Designing a nanobody against protein-L-isoaspartate carboxylmethyltransferase

Target sequence: MSYRTKALLEEWVREFQTEGHQVAGALEVIAQDGSDGSDTGLVVVRLESISNDLYMQPVAIGNPHWEVTIVPFEADLVLSPQELLALNAELAITAALCTFLEHKSQEHDDQVQRERSG

Starting nanobody sequence: QVQLVESGGGLVQAGGSLRLSCAASGRTRRIIIMAWFRQAPGKEREFVAAVSLSGVTNYADSVKGRFTISRDNAKNTVFLQMNSLKPEDTAVYYCAAFDLSLRSNGGDDYHYWGQGTQVTVSS

Predicted starting complex, target first:
């Protein structure tokens, strides 16, 4: 079972951004449990191309695999081709972020297990 | 905006069970986390359990295995099934909700809170 703080999750998100990914919207790390966010933190993605947001979190506490949830729209979404292309670009970056967080979570689990064995 | 109303609290003997409910009303479409917190007299409010819109659950260690959180997304209602109750579970239980449309406020991250429901576990 990995231990991951809100601060560590914020560091991972910042690392992703410095790798040259152009994130158009805002990224927010939420603790969920009112504490340091140990394994309970999730990431909110504020999309700029549409008036909607999504979030990602581990599929279960302590699980290195992540999932993205697209929250239902309040109204029908009607887009021009240019707006659709912008949304596609943001979704591609969202998928890359989620994959990155999975890799960081697995690396963290491996680090924690190495430090415990011995 | 959003109002949370808890119900189901009461007096129960140790080893017994209670089921709490919390109904959210108002602009609830963007509520992505619903949670239970509790506060005993003289203590700080503490996390009990949370469930996300997608169904991922989280529990405080002190209740893991005894309490079960669930939600009905169609009715915007969260439940807390509390089994094997102990006197130390005595507290006011608060429902809380995180609205995706709002930024974190820097505290417990939750934007809406209910008035609380008393749970008393007698020995």
């Amino acid at each position: 079972m990995s231990y991951r703080t809100k601060a560590l999750l914020e560091e991972w998100v910042r690392e992703f951004q410095t790798e040259g990914h152009q994130v158009a919207g805002a990224l927010e790390v939420i603790a969920q449990d009112g504490s340091d966010g140990s394994d309970t933190g999730l990431v909110v993605v504020r999309l700029e191309s549409i008036s909607n947001d999504l979030y990602m979190q581990p599929v279960a506490i302590g699980n290195p695999h992540w999932e993205v949830t697209i929250v239902p729209f309040e109204a029908d979404l009607v887009l021009s081709p240019q707006e659709l292309l912008a949304l596609n670009a943001e979704l591609a970056i969202t998928a890359a972020l989620c994959t990155f967080l999975e890799h960081k979570s697995q690396e963290h689990d491996d680090q924690v297990q190495r430090e415990r064995s011995g | 905006q959003v109002q949370l109303v808890e119900s189901g609290g009461g007096l129960v003997q140790a080893g017994g069970s209670l089921r709490l409910s919390c109904a959210a009303s108002g602009r609830t479409r963007r509520i992505i986390i619903m949670a239970w917190f509790r506060q005993a007299p003289g203590k700080e409010r503490e996390f009990v359990a949370a469930v996300s819109l997608s169904g991922v659950t989280n529990y405080a260690d002190s209740v893991k295995g005894r309490f079960t959180i669930s939600r009905d997304n169609a009715k915007n209602t969260v439940f807390l099934q509390m089994n094997s109750l102990k006197p130390e579970d005595t507290a006011v239980y608060y429902c809380a909700a995180f609205d995706l449309s709002l930024r974190s406020n820097g505290g417990d991250d939750y934007h809406y809170w209910g008035q609380g429901t008393q749970v008393t576990v007698s020995s």

The site on this methyltransferase lies mainly on strands and loops. The target's strands offer nonpolar surface at I30, L42, V44 and Y55, among polar R46, D53, Q57 and E67. Its loops add Q32, T40, N52, I61 and V71 through E74.

All structures and binding effects here are computed rather than measured. Numbering is sequential along each chain, not by an antibody scheme. Residues belong to the binder unless marked as the target's. Each variant is built on and compared with the running best, initially the starting nanobody.

1. S54G/R103K alters S54 in CDR2, which hydrogen-bonds to target Y55 and E67, and R103 in CDR3, near the like-charged target R46. Is it harmful or helpful? Prediction: neither, apparently, so the starting design stays. Both new residues only graze the target, suggesting that the serine's bonds are dispensable here, unless the lysine offsets their loss.

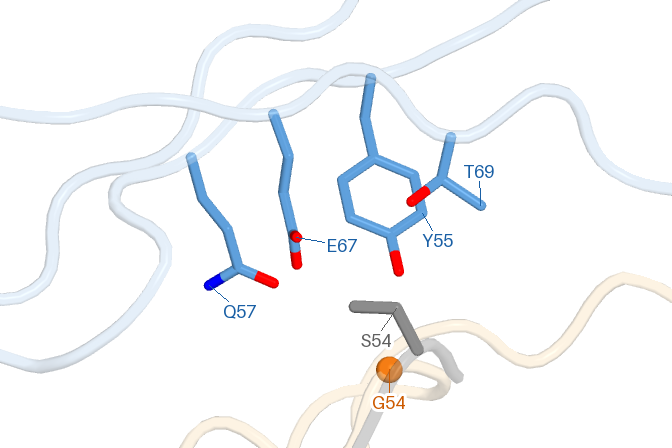
S54G beside target Y55, Q57 and E67, with the old side chain gray, the new one orange and target residues blue. These views use one predicted model apiece and draw its polar contacts as dashes; the description keeps to bonds found in a majority of the models.

2. R30G/S54T changes the same serine along with R30 in CDR1, which rests on target V71 and hydrogen-bonds to target N52 and P72. Statement: this would impair recognition. True? Prediction: true, recognition would be impaired, and the pair is dropped. T54 keeps the bond to target E67, but G30 makes no lasting contact. Losing the arginine's reach is the likelier cause, though it is not tested alone.

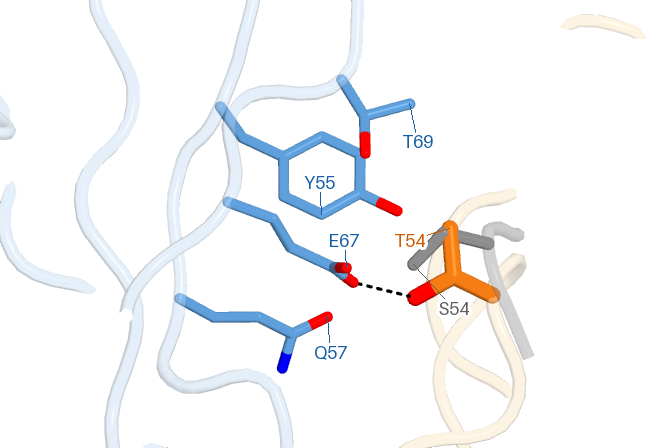
S54T with target Y55, Q57, E67 and T69.

3. T57N/L100I replaces T57 in CDR2, which brushes target I61, and L100 in CDR3, which lies against target V44, D53 and V71. Is affinity likely to rise or fall? Prediction: likely to rise, making this the running best. N57 remains peripheral. I100 keeps the leucine's contacts, including a backbone bond to target R46, and adds target L54 and Y55. Its branching may fit the strands better, although N57 could contribute.

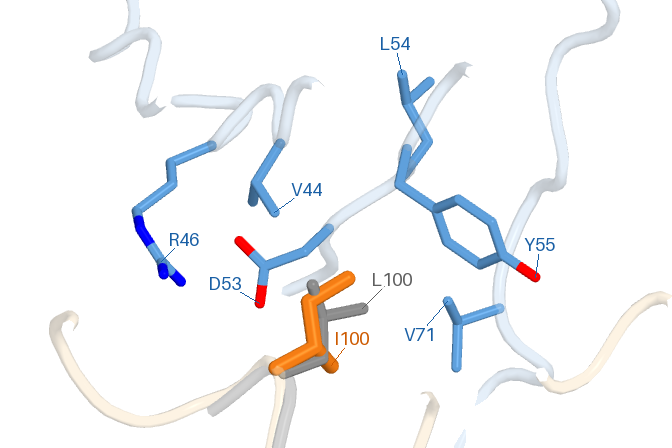
L100I among target V44, R46, D53, L54, Y55 and V71.

4. D109E/Y110N changes two CDR3 residues that lie against target I30 and Q32 and hydrogen-bond to the backbone of target A31 and Q32. Does it weaken binding? Prediction: yes, greatly, and neither mutation is kept. The complex cannot be modelled reliably, so the new contacts are unknown. A longer acid and a shorter replacement for tyrosine may miss those backbone partners.

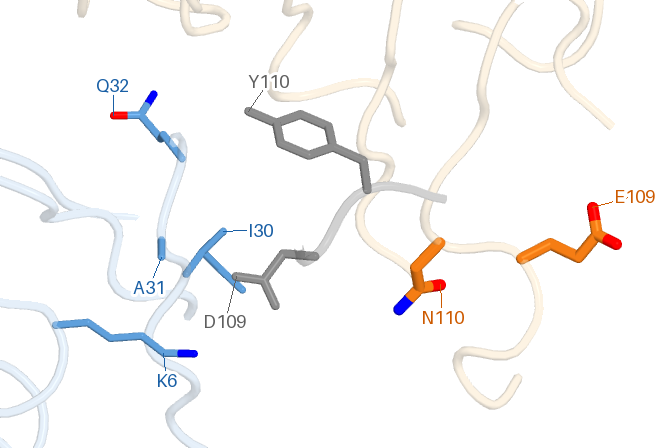
D109E/Y110N laid onto the earlier design's pose, near target K6, I30, A31 and Q32.

5. N58V/F98Y alters N58 in CDR2, which touches target I61, and F98 in CDR3, which touches target I30. Which direction does binding move? Prediction: upward, and both mutations carry forward. V58 meets target Q32, T40 and I61, while Y98 stays on target I30. Elsewhere, D108 gains a salt bridge to target K6, and L102 loses its backbone bond to target R46. Valine may nestle better among the loops, but either mutation could be responsible.

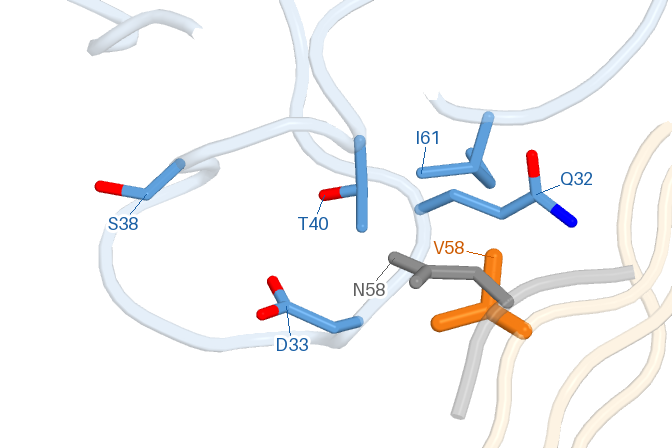
N58V with target Q32, T40 and I61.

6. S52D/Y98K replaces S52 in CDR2, hydrogen-bonded to target Q57, and the ring resting on target I30. Is it harmful or helpful? Prediction: harmful, apparently, so the running best stands. D52 bonds to target Y55 and Q57 but sits near the acidic target E67. K98 leaves target I30 for the backbone of target A31. Repulsion and lost packing plausibly outweigh the added bonds.

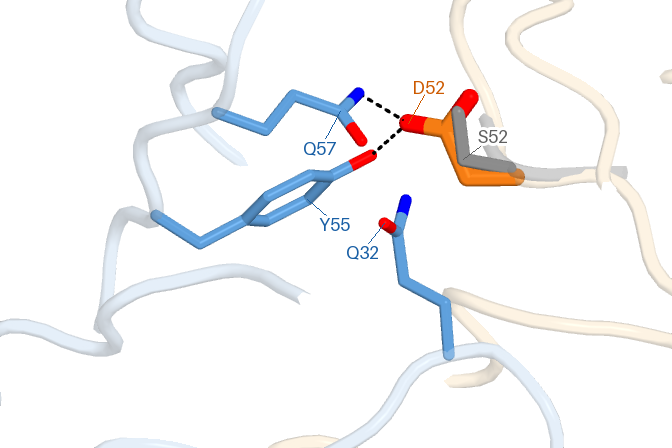
S52D with target Q32, Y55 and Q57.

7. S52Q/Y110F changes that serine and Y110, which touches target G34 and bonds to the backbone of target Q32. Statement: this would impair recognition. True? Prediction: true, and severely, so the pair is discarded. Q52 bonds to target Q32 and Q57, F110 touches target Q32 without the hydrogen bond, and L53 loses hold of target Y55. The missing hydroxyl, or a bulkier residue shifting CDR2, could explain this.

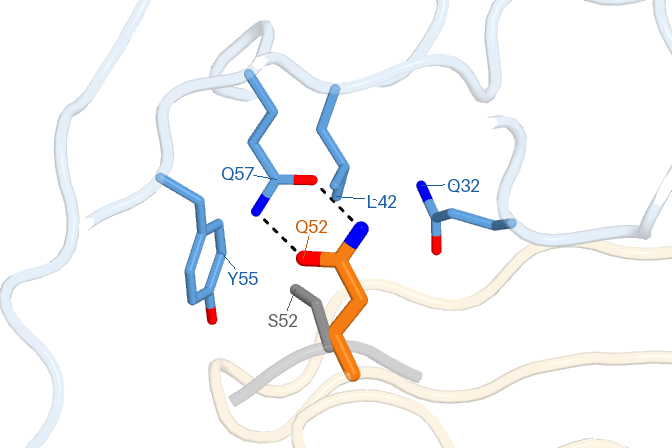
S52Q with target Q32, L42, Y55 and Q57.

8. R30K/L102I alters R30, which now contacts target N52, V71, P72 and E74 and forms a salt bridge with target D53, and L102 in CDR3, which skims target R46. Is a gain or loss of affinity likely? Prediction: a gain, giving a new running best. K30 gives up target D53 and V71 but keeps the rest, and I102 restores the backbone bond to target R46. Better seating of either loop may matter more than the salt bridge.

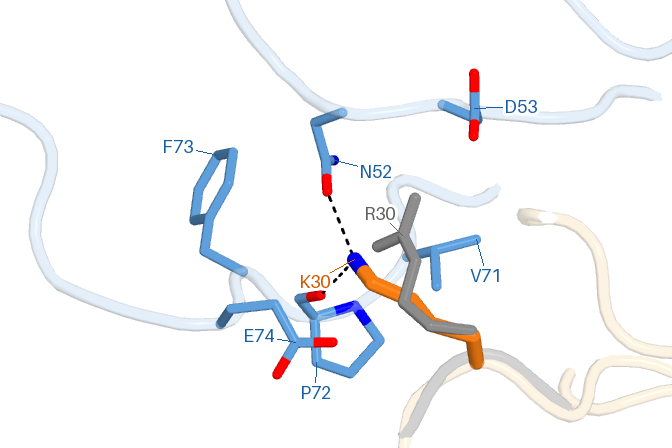
R30K with target N52, D53 and V71 through E74.

9. K30R/V58N reverts K30, which contacts target N52, P72 and E74, and V58, which lies against target Q32, T40 and I61. Does it weaken binding? Prediction: yes, by a large margin, so K30 and V58 stay. R30 regains its salt bridge, while N58 touches only target I61. The bridge seems a poor trade for the valine's packing, though the two effects are not separated.

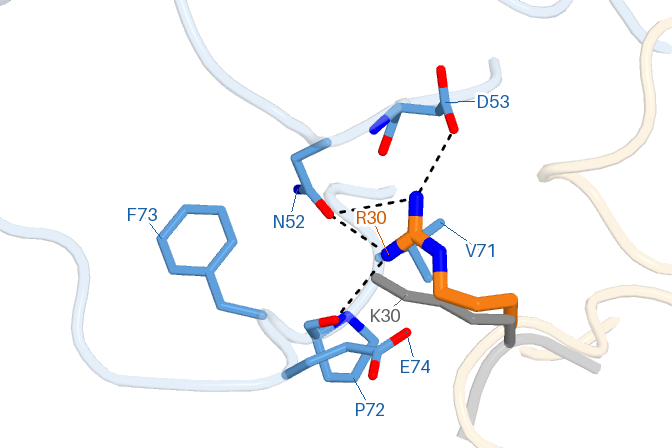
K30R with target N52, D53 and V71 through E74.

10. R103W/Y110Q replaces R103, which lies against target R46 despite their like charges, and Y110, which contacts target Q32 and G34. Which way does binding move? Prediction: downward, leaving the running best unchanged. W103 rests on target A26 and R46, but Q110 hardly reaches its neighbours. Losing the tyrosine's contacts may cost more than relieving the repulsion gains.

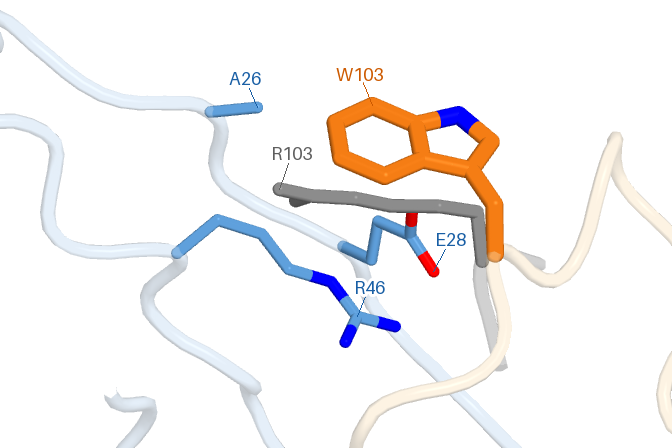
R103W with target A26, E28 and R46.

11. I32L/S52T alters I32 in CDR1, which sits on target Y55 and V71, and S52, bonded to target Q57. Is it harmful or helpful? Prediction: neither, apparently, and it is not adopted. L32 loses target V71, while T52 keeps the bond and adds packing against target Q32, Y55 and Q57. Small gains and losses may cancel.

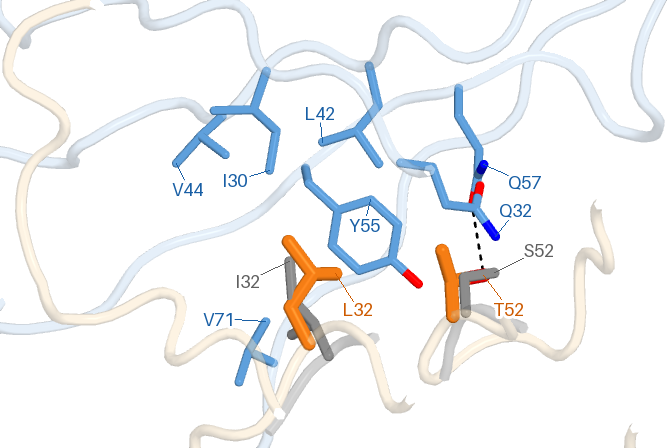
I32L/S52T with target Q32, Y55, Q57 and V71.

12. I33M/Y98E changes I33 in CDR1, which leans on target Q32, and Y98, which covers target I30. Statement: this would impair recognition. True? Prediction: true, recognition would suffer greatly, and both are rejected. No dependable bound arrangement emerges. A charge beside the nonpolar target I30 is a plausible problem, as in variant 6, but methionine may share the blame.

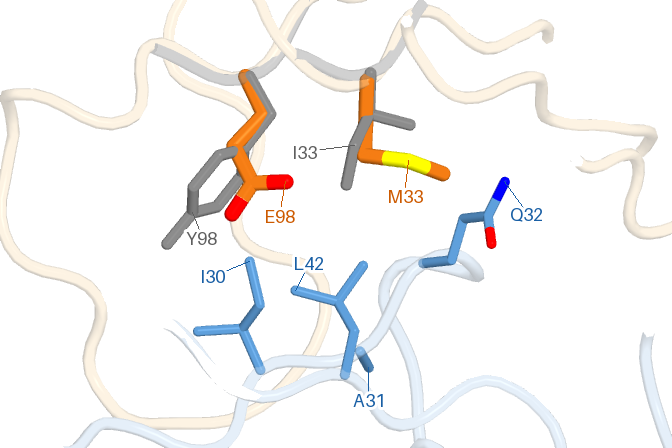
I33M/Y98E laid onto the earlier design's pose, near target I30, A31, Q32 and L42.

13. R29N/V51W replaces R29 in CDR1, which touches target E74 and bonds to the backbone of target F73, and V51 in CDR2, which grazes target Q32. Is the variant likely to gain or lose affinity? Prediction: likely to lose a great deal, so it is set aside. Both new residues make only faint contact, and S54 loses its bond to target E67. Asparagine may be too short, and tryptophan may distort CDR2.

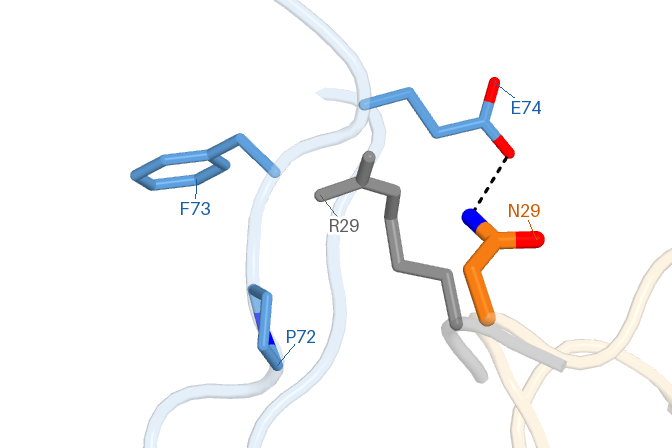
R29N with target P72, F73 and E74.

14. I100H/S101D alters I100, nestled against target V44, D53, L54, Y55 and V71, and S101, which brushes target R46 and D53. Does it weaken binding? Prediction: yes, sharply, and the running best holds. H100 adds hydrogen bonds but no longer packs against target L54 and Y55, while D101 puts an acid near target D53. Poorer nonpolar fit and repulsion are both plausible causes.

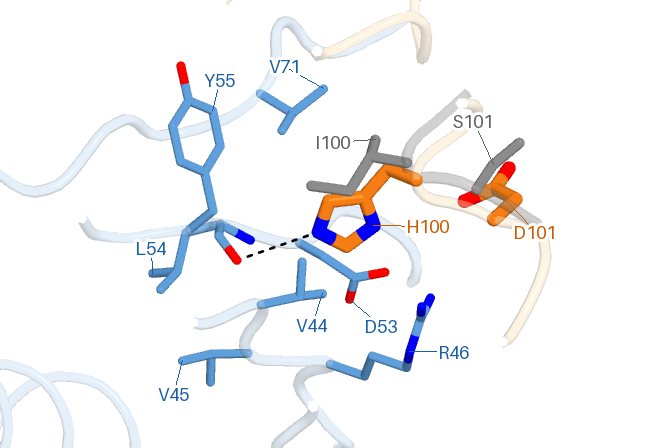
I100H/S101D with target V44, R46, D53, L54, Y55 and V71.

15. A50H/G107V changes A50 in CDR2, which scarcely reaches target Q32, and G107 in CDR3, which has no stable target contact. Which direction does binding move? Prediction: steeply downward, so neither is retained. H50 bonds to target Q32, but V56 and V58 lose their contacts with it, suggesting crowding. V107 still has no lasting partner, so contacts cannot explain any part it plays.

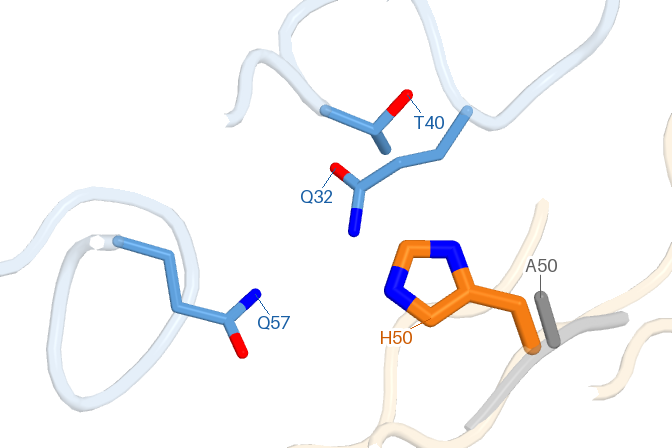
A50H with target Q32, T40 and Q57.

The overall best is variant 8, carrying R30K/T57N/N58V/F98Y/L100I/L102I. It is predicted to bind far better than the starting nanobody, and its interface is modelled with confidence.

Final sequence: QVQLVESGGGLVQAGGSLRLSCAASGRTRKIIIMAWFRQAPGKEREFVAAVSLSGVNVYADSVKGRFTISRDNAKNTVFLQMNSLKPEDTAVYYCAAYDISIRSNGGDDYHYWGQGTQVTVSS

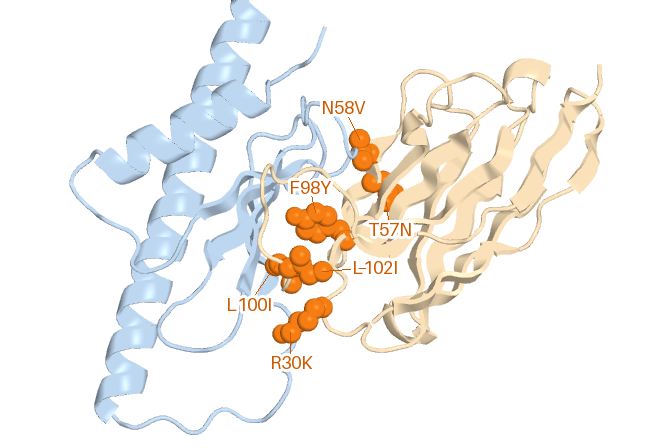
The final complex, with the target pale blue, the binder pale orange and side chains that differ from the start as orange spheres.

Because mutations come in pairs, preferences at single positions are inferences. The predictions favor branched nonpolar side chains at two patches: I100 against target V44, L54, Y55 and V71, and V58 against target Q32, T40 and I61. They also favor an aromatic residue at 98 over target I30, and a tyrosine at 110 bonded to the backbone of target Q32. Long, basic R29 and K30 engage the target loop from P72 to E74, I100 and I102 make backbone bonds to target R46, and a small hydroxyl side chain at 52 suits target Q57.

The predictions disfavor charge at 98, acids near target D53 or E67, bulk at 50 through 52, and short side chains at 29 or 30. An extra hydrogen bond or salt bridge does not appear worth the loss of existing packing.